# Design Review: A Minibinder for a Carboxymuconolactone Decarboxylase Family Protein

The target is a carboxymuconolactone decarboxylase family protein from Georgenia.

Target sequence: MAAERQGVSRRLMELVNVRASQLNGCARCLDEHIPRALEAGETIQRIGVLPAWRETRLFDEVERAALEITESVTQDSGHLADDDRRRLREVLGDERFSLVAWIAITINSYNRVSILSGHQPRHRD

Starting binder sequence: MDFEDMKELLKILLELFKGFLEELYGKEKAEEIIKRGREIIDEKDDPFDAQEALDEYFIEVENEKQ

The two are predicted to dock like this:
Amino acid sequence: MAAERQGVSRRLMELVNVRASQLNGCARCLDEHIPRALEAGETIQRIGVLPAWRETRLFDEVERAALEITESVTQDSGHLADDDRRRLREVLGDERFSLVAWIAITINSYNRVSILSGHQPRHRD
Amino acid sequence: MDFEDMKELLKILLELFKGFLEELYGKEKAEEIIKRGREIIDEKDDPFDAQEALDEYFIEVENEKQ
Repeated sequence: MAAERQGVSRRLMELVNVRASQLNGCARCLDEHIPRALEAGETIQRIGVLPAWRETRLFDEVERAALEITESVTQDSGHLADDDRRRLREVLGDERFSLVAWIAITINSYNRVSILSGHQPRHRD
Repeated sequence: MDFEDMKELLKILLELFKGFLEELYGKEKAEEIIKRGREIIDEKDDPFDAQEALDEYFIEVENEKQ
């Protein structure tokens, strides 16, 4: 097993889910995905500073690329300047770029449904 | 709106991504992915488990790229 895999990890998936849910203010999705992120190997520290991810070096190049895509999908309808799109594709490769985009779009849809439906956190344990 | 509705939303999103999957993997493979994805969604009662399982399936497909 190589020191680091090239694909998208469960931890990265949950980072995308949590960040989109923070931006959209979806309490139910945060209650679902933060525990899943911790189970996948995230830390309270990284989740706690995630809204300020641009200001810190706790997130590596791949994670930062995924977060850029997540913020674009969530707040800019997927718009990326041409230079940014090329750079992000270089960092991720076409397959990972596409998968991150899918995850971001999917969680945004879940956020909208949960918020409009009035879903509330249910798990305290 | 209940959790069954969220799983149906996920199925709709999956179908909307068919063209994207066709571009990445070809028409025949994309149809297989869609069919398998719908089965995965139906195997989970909890819509967040369905989301997770479908996303993990896509990771597997990516890793098996020819």

Every structure and every binding outcome below was computed from modelled complexes; nothing was measured.

## Helices 1 and 3 of the binder, facing the target's Trp102 and Tyr110

The first variant carried two mutations, histidine in place of Leu24 on helix 1 and valine in place of Gln51 on helix 3. After these changes, the binder was predicted to show a loss in affinity relative to the starting design, which stayed the working design. Gln51 had hydrogen-bonded to the target's Asn17 and His33 and rested against its Tyr110, while Leu24 only grazed Ser98. The model gave no trustworthy placement for the variant, so its new contacts are unknown. Valine's side chain cannot hydrogen-bond, which may have mattered at position 51.

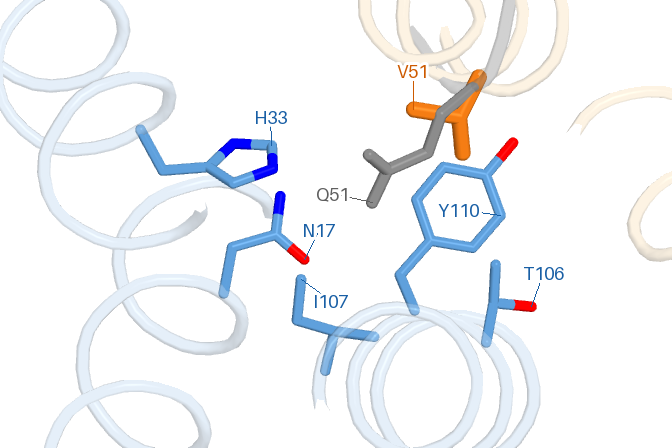
Valine in place of Gln51, near the target's Asn17, His33, Thr106, Ile107 and Tyr110 (old side chain gray, new one orange, target residues blue). Dashes in these pictures mark polar contacts in a single prediction; the text counts only contacts that most of the models share.

Another variant combined glycine in place of Leu9, glutamate in place of Phe20 and tyrosine in place of Asp49. It was predicted to lose affinity, and the working design stood. Leu9 had packed against the target's Ser109, Phe20 had lightly met Ser98, and Asp49 had formed a salt bridge with Arg36. The binding mode could not be modelled reliably. Losing the negative charge opposite Arg36 is one likely cost, though the three mutations cannot be separated.

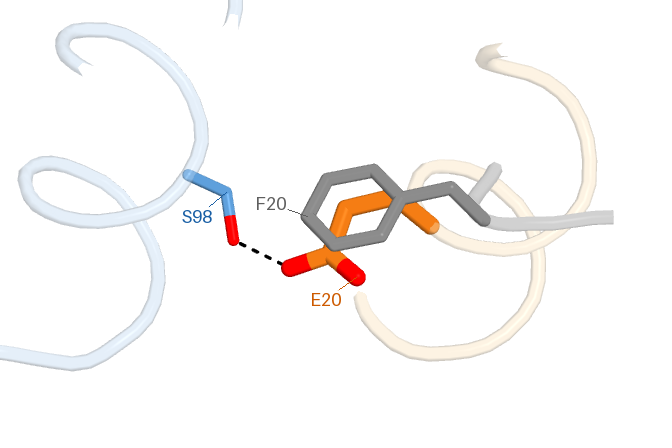
Glutamate in place of Phe20, beside the target's Ser98.

Binding was then evaluated for tryptophan in place of Pro47 together with tyrosine in place of Phe58, both on helix 3; the pair was predicted to hurt binding and was not kept. Pro47 had sat against the target's Tyr110, with its own backbone hydrogen-bonded to that residue, and Phe58 had packed on Leu99 and Trp102. The model did not settle on a dependable pose. Tryptophan is far bulkier than proline and may not have fitted there, but tyrosine could equally be to blame.

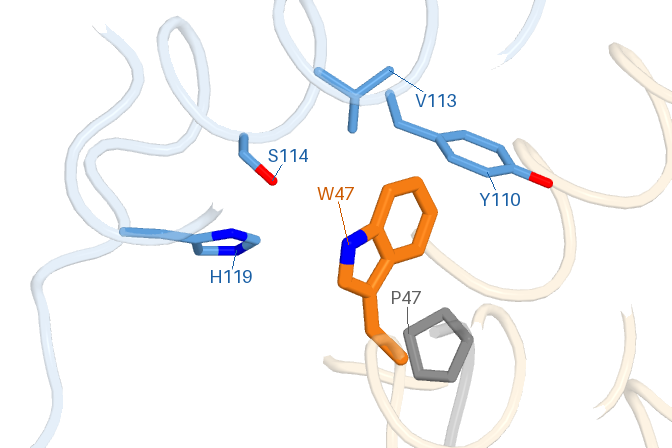
Tryptophan in place of Pro47, near the target's Tyr110, Val113, Ser114 and His119.

The variant that followed had phenylalanine in place of Leu13, methionine in place of Phe17 and lysine in place of Asp55. After this trio, the binder was predicted to show a large loss in affinity relative to the working design, which was retained. All three original residues had touched the target's Trp102: Leu13 and Phe17 by packing, Asp55 through a hydrogen bond, with Met13 of the target also against it. No credible arrangement emerged for the replacements. Reversing the charge at position 55 may have contributed, but nothing isolates it.

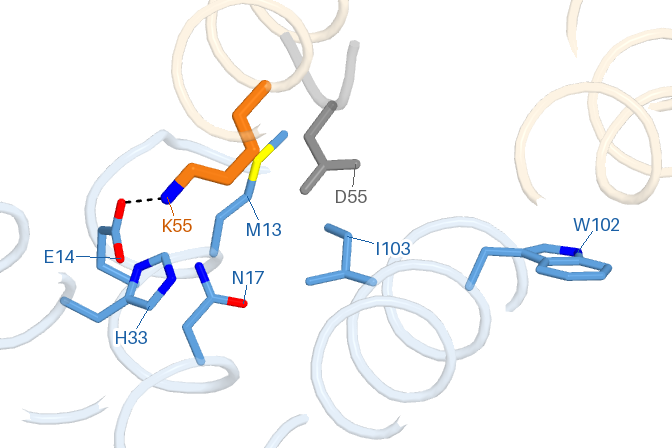
Lysine in place of Asp55, near the target's Met13, Glu14, Asn17, His33, Trp102 and Ile103.

## The outer turns of helix 3 and the binder's N-terminal end

The variant with phenylalanine in place of Ile59, on helix 3, was predicted to keep its affinity, and the working design did not change. Ile59 had packed on the target's Met13; phenylalanine reached Ser9, Leu99 and Ile103 as well. Glu62 of the binder also gained a salt bridge with Arg96 and contact with Leu99, while the binder's Leu10 let go of Tyr110. That loss may have offset the wider nonpolar contact.

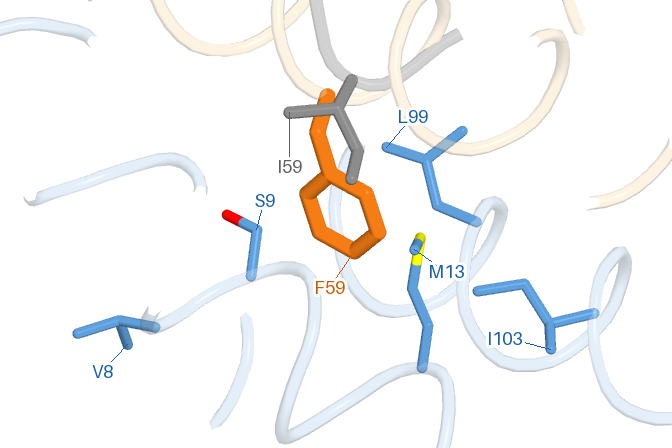
Phenylalanine in place of Ile59, among the target's Val8, Ser9, Met13, Leu99 and Ile103.

Binding was evaluated next for histidine in place of Phe3, near the start of helix 1, which was predicted neither to help nor to hurt, so phenylalanine stayed. Phe3 had packed on the target's Arg28 and His119, and histidine held no lasting contact with either. Since giving up that contact cost nothing noticeable, Phe3 was probably contributing little.

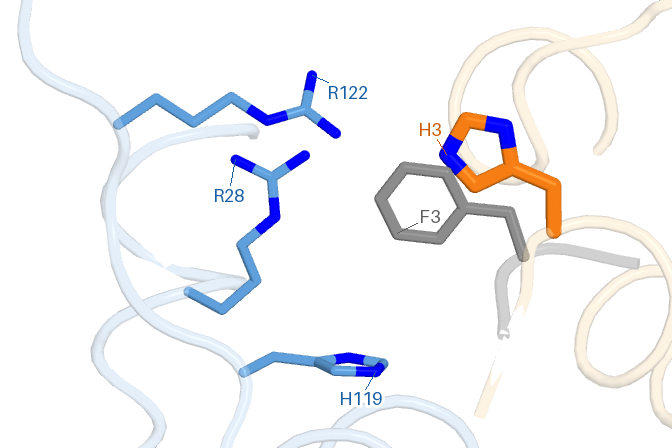
Histidine in place of Phe3, near the target's Arg28, His119 and Arg122.

With aspartate in place of Glu52 on helix 3, the binder was predicted to show parity in affinity with the working design, which was left as it was. Glu52 had formed salt bridges with the target's Arg10 and Arg36 despite sitting near the like-charged Glu14. Aspartate kept the bridge to Arg36 and the nearness to Glu14, but lost Arg10. The shorter acid seems to have preserved the interaction that counted more.

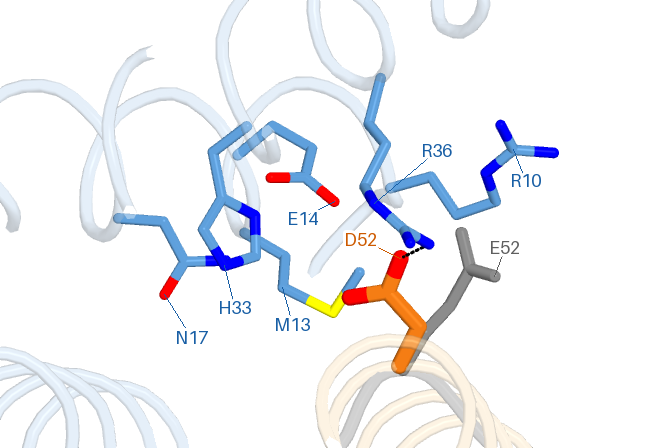
Aspartate in place of Glu52, near the target's Arg10, Met13, Glu14, Asn17, His33 and Arg36.

The variant with methionine in place of Glu56, one helical turn further along, was predicted to gain affinity, and it became the working design. Glu56 had formed a salt bridge with the target's Arg10; methionine packed against the same arginine instead. Elsewhere, the binder's Phe17 lost its contact with Ile105. The contacts alone do not account for the gain, but a nonpolar side chain may simply suit this spot better than a buried charge.

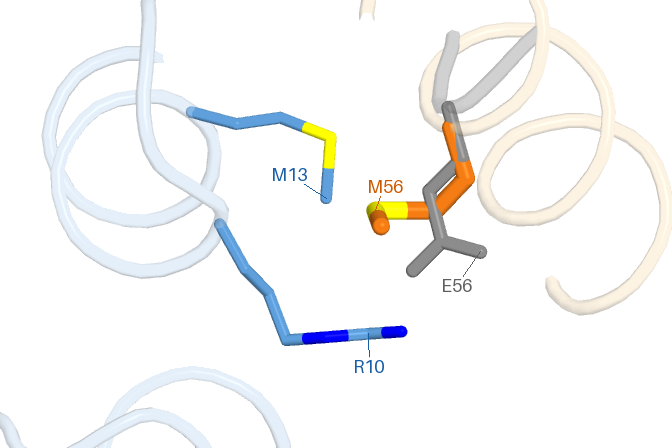
Methionine in place of Glu56, beside the target's Arg10 and Met13.

Binding was evaluated for leucine in place of Phe58, which was predicted to help, and the mutation was carried forward. Phe58 had packed on the target's Leu99 and Trp102. Leucine kept only Trp102, yet the binder's Leu14, across on helix 1, now reached Trp102 too. The smaller side chain probably made room for that second leucine.

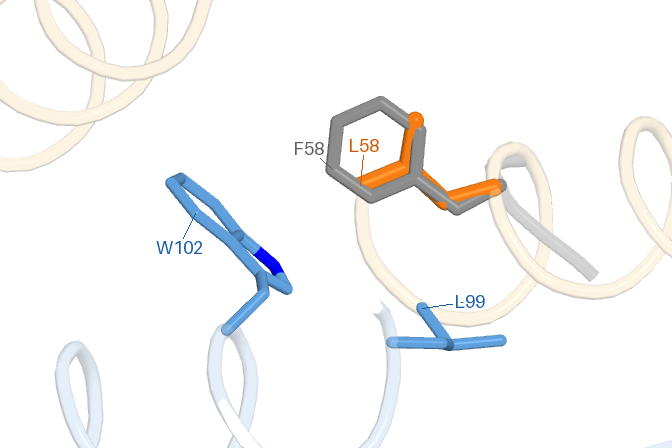
Leucine in place of Phe58, near the target's Leu99 and Trp102.

## Phe48, position 51 and the target's central helices

After leucine replaced Phe48, at the start of helix 3, the binder was predicted to show a large loss in affinity relative to the working design, so phenylalanine was kept. Phe48 had lain against the target's Arg28, Cys29, Glu32, His33 and Tyr110, of which leucine kept only Glu32 and Tyr110. New contacts from the binder's Leu9 to Tyr110 and Leu58 to Leu99 did not make up for this. The broad aromatic ring most likely fills a space that leucine leaves partly empty.

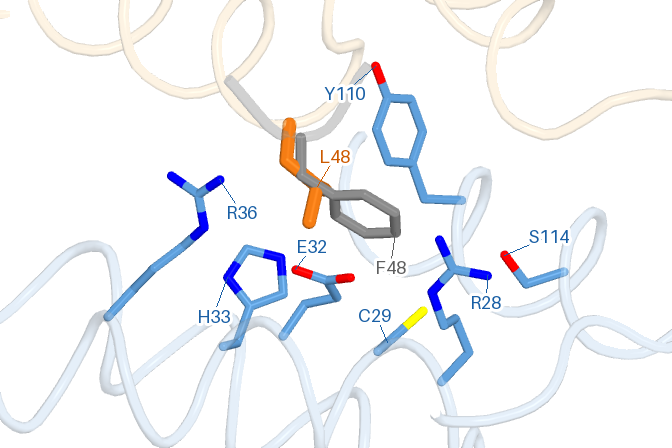
Leucine in place of Phe48, among the target's Arg28, Cys29, Glu32, His33, Arg36, Tyr110 and Ser114.

The variant with lysine in place of Gln51 and histidine in place of Lys65 was predicted to gain affinity and became the working design. Gln51 had hydrogen-bonded to the target's Asn17 and His33; lysine kept Asn17, exchanged His33 for Thr106, and packed along Thr106, Ile107 and Tyr110. At position 65, a salt bridge with Glu95 gave way to a hydrogen bond with the same residue. Lysine's longer side chain, able to pack and hydrogen-bond at once, is a plausible source of the gain, though the two mutations were not separated.

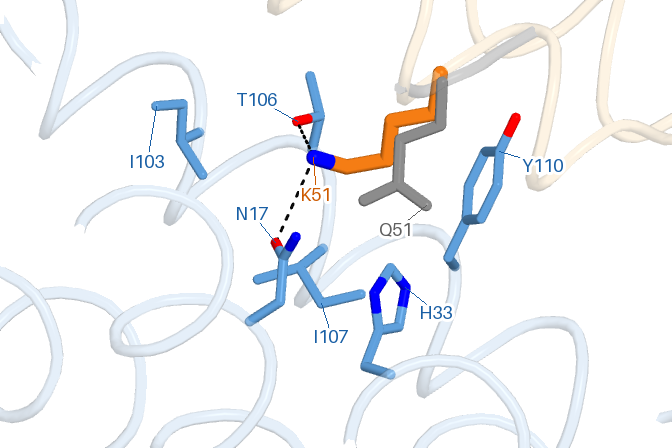
Lysine in place of Gln51, near the target's Asn17, His33, Ile103, Thr106, Ile107 and Tyr110.

Binding was evaluated for aspartate in place of Phe3, histidine in place of Lys44 and arginine in place of Lys51, which together were predicted neither to help nor to hurt; none was adopted. Arginine kept all of lysine's contacts and added a hydrogen bond to the backbone of the target's Ile103. Aspartate dropped Phe3's contact with His119, and position 44 touched nothing before or after. The binder's Asp46 gained a salt bridge with Arg36, but Leu9, Leu10 and Met56 each lost a packing contact. Gains and losses may have cancelled out.

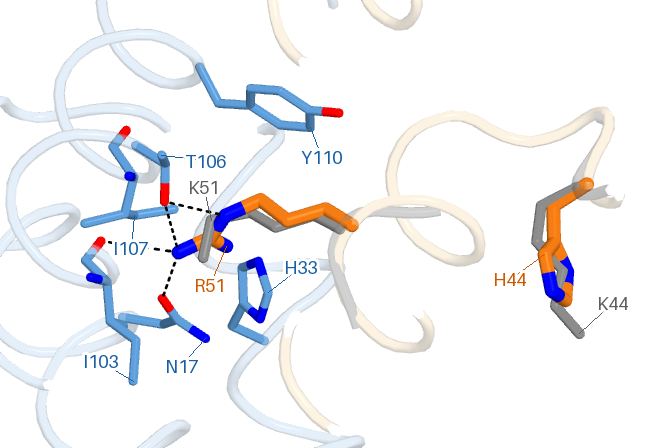
Arginine in place of Lys51 and histidine in place of Lys44, with the target's Asn17, His33, Ile103, Thr106, Ile107 and Tyr110.

## Helix 2, and the target's Glu95

After valine replaced Ile34 on helix 2, the binder was predicted to show parity in affinity with the working design, which stayed as it was. Neither side chain had a steady contact with the target. The two are also alike in shape and polarity, so little change would be expected.

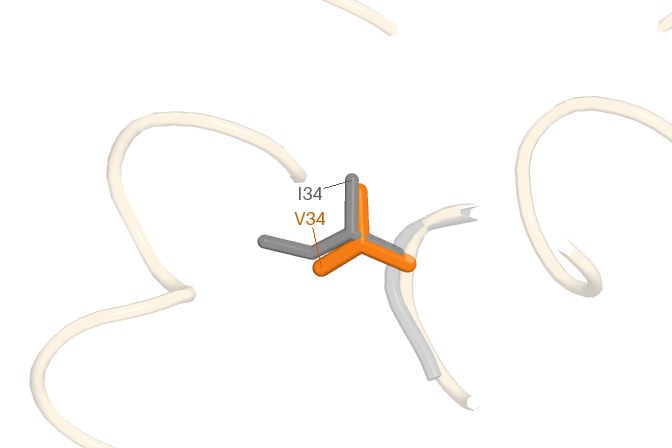
Valine in place of Ile34, with no target residue close enough to be drawn.

The variant with methionine in place of Leu9, glutamine in place of Glu52 and valine in place of Glu62 was predicted to gain affinity, and all three mutations were carried forward. Methionine held Ser109 and added the target's Tyr110 and Val113. Glutamine replaced the salt bridges to Arg10 and Arg36 with a hydrogen bond to Arg36. Valine packed on Glu95 and Leu99, where Glu62 had faced Glu95 with like charge. Nearby, the binder's Tyr25 now hydrogen-bonded to Glu95. Relief of that repulsion may have helped, but the gain belongs to the set.

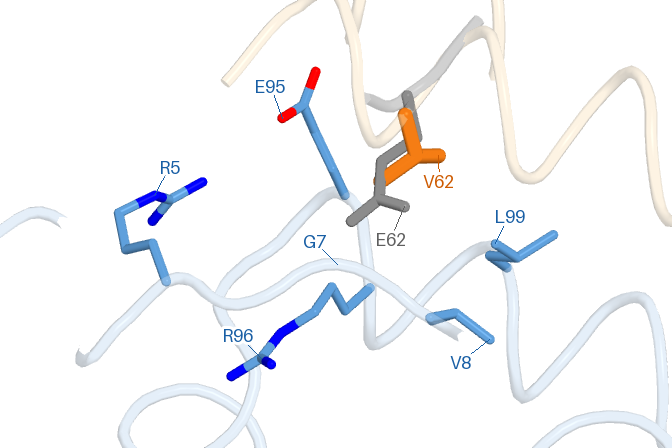
Valine in place of Glu62, near the target's Arg5, Gly7, Val8, Glu95, Arg96 and Leu99.

## The two faces of helix 1

Binding was evaluated for aspartate in place of Phe3 with phenylalanine in place of Leu14, a pair predicted neither to help nor to hurt, and the working design was kept. Phe3 had made only faint contact with the target's Arg28 and His119, and aspartate made none that lasted. Phenylalanine packed on Trp102 just as Leu14 had. Both side chains at position 14 are nonpolar, which may be why the swap mattered so little.

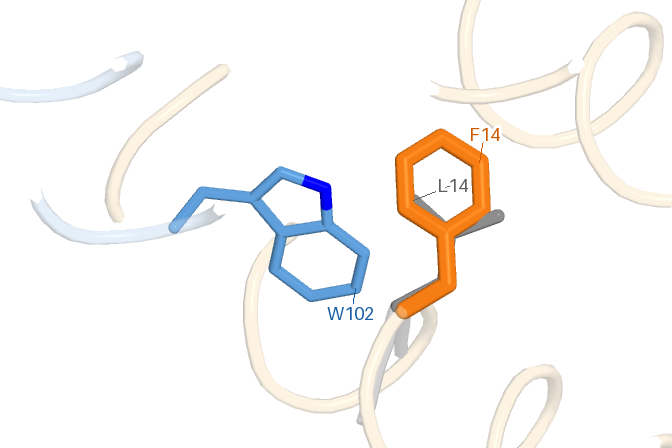
Phenylalanine in place of Leu14, against the target's Trp102.

After lysine replaced Glu4, the binder was predicted to show parity in affinity with the working design, and glutamate remained. Neither residue held a steady contact with the target. Even a full reversal of charge seems to matter little at a position this detached from the interface.

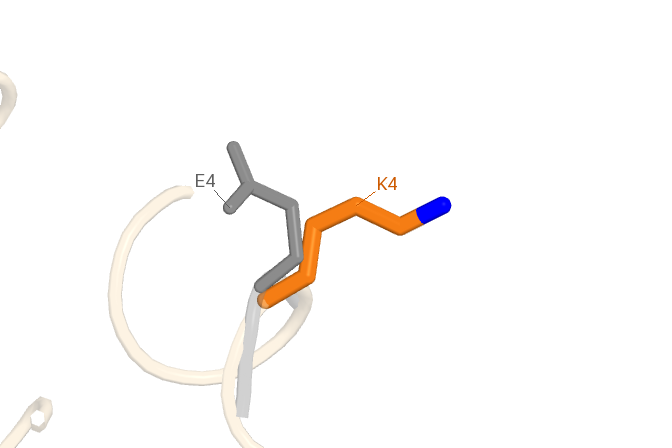
Lysine in place of Glu4, with no target residue close enough to be drawn.

The variant with glutamate in place of Asp5, phenylalanine in place of Leu14 and glutamine in place of Glu15 was predicted to keep its affinity, and nothing was carried forward. Positions 5 and 15 had no steady contact before or after, and phenylalanine again packed on the target's Trp102. The binder's Leu58 gained Leu99 while Met56 lost Met13, two small shifts that may have balanced.

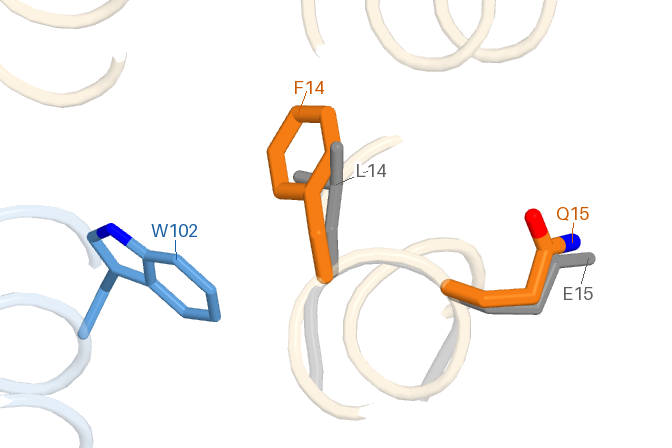
Phenylalanine in place of Leu14 and glutamine in place of Glu15, with the target's Trp102.

Binding was evaluated for lysine in place of Glu4 together with phenylalanine in place of Leu14, which was predicted neither to help nor to hurt, leaving the working design in place. Lysine stayed clear of the target and phenylalanine kept to Trp102. Asp46 of the binder gained a salt bridge with Arg36, and Met56 again lost Met13. The extra contacts brought no visible benefit, and the model does not show why.

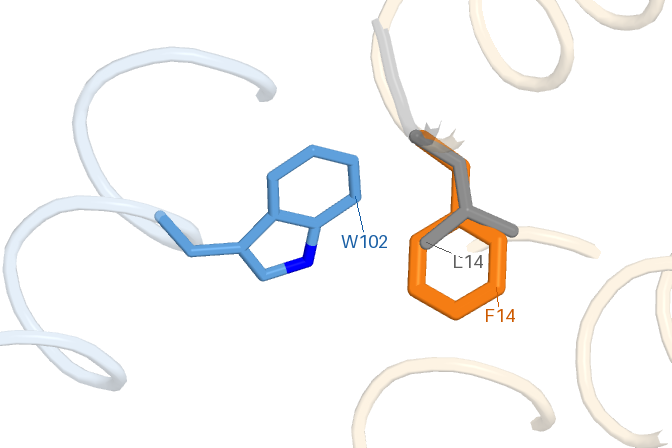
Phenylalanine in place of Leu14, against the target's Trp102.

After alanine replaced Ile12 and threonine replaced Phe20, the binder was predicted to show a gain in affinity over the working design, and both mutations were kept. Neither original residue had a steady contact with the target; alanine had none either, and threonine only brushed Ser98. The contacts therefore do not explain the gain, and the two mutations were not tested apart.

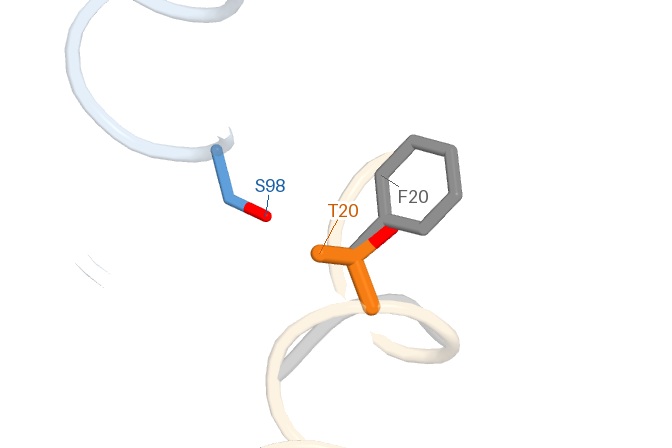
Threonine in place of Phe20, beside the target's Ser98.

## The best design and what this target wants

That variant was the best overall, with a predicted affinity far better than the starting design's and a confidently modelled interface. It differs from the start by Met9, Ala12, Thr20, Lys51, Gln52, Met56, Leu58, Val62 and His65.

Best binder sequence: MDFEDMKEMLKALLELFKGTLEELYGKEKAEEIIKRGREIIDEKDDPFDAKQALDMYLIEVVNEHQ

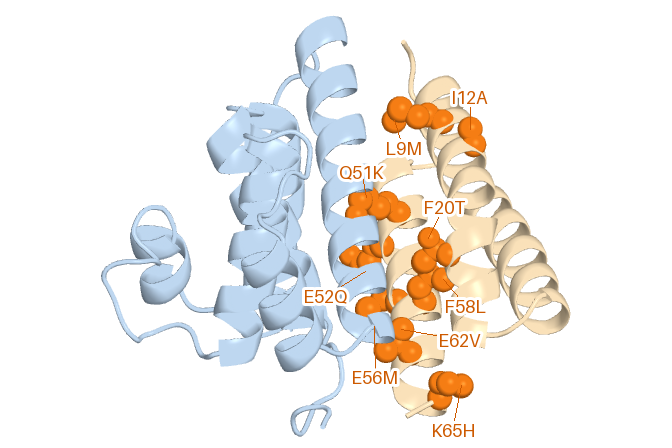
The whole final complex, with the target pale blue, the binder pale orange and the side chains that differ from the start as orange spheres.

The predictions favor a binder whose helices 1 and 3 close around the target's Trp102 and Tyr110. The clearest single requirement is a large aromatic side chain at position 48, set among Arg28, Cys29, Glu32, His33 and Tyr110; leucine there was expected to cost a great deal. Leucine at position 58 and methionine at position 56 are the other choices supported by mutations tested alone.

Other preferences are less certain because the mutations came in groups. Position 51 appears to want a long side chain that can both pack and hydrogen-bond: lysine arrived with a gain, arginine held level, and valine came with a loss. Near Glu95, valine at position 62 and histidine at position 65 both belonged to improved sets, which argues for avoiding another negative charge at 62. Methionine at position 9 extends the packing toward Tyr110 and Val113, whereas glycine there was part of a losing set. Opposite Arg36, position 52 accepted aspartate and later glutamine, and Asp49 still supplies a salt bridge.

It seems wise to leave Pro47, Asp49 and Asp55 alone, since their replacements appeared only in variants predicted to bind worse, though none was tested by itself. Positions 3, 4, 14 and 34 look forgiving, and Ile59 can apparently become phenylalanine without harm. These are better places to adjust other properties than to seek affinity.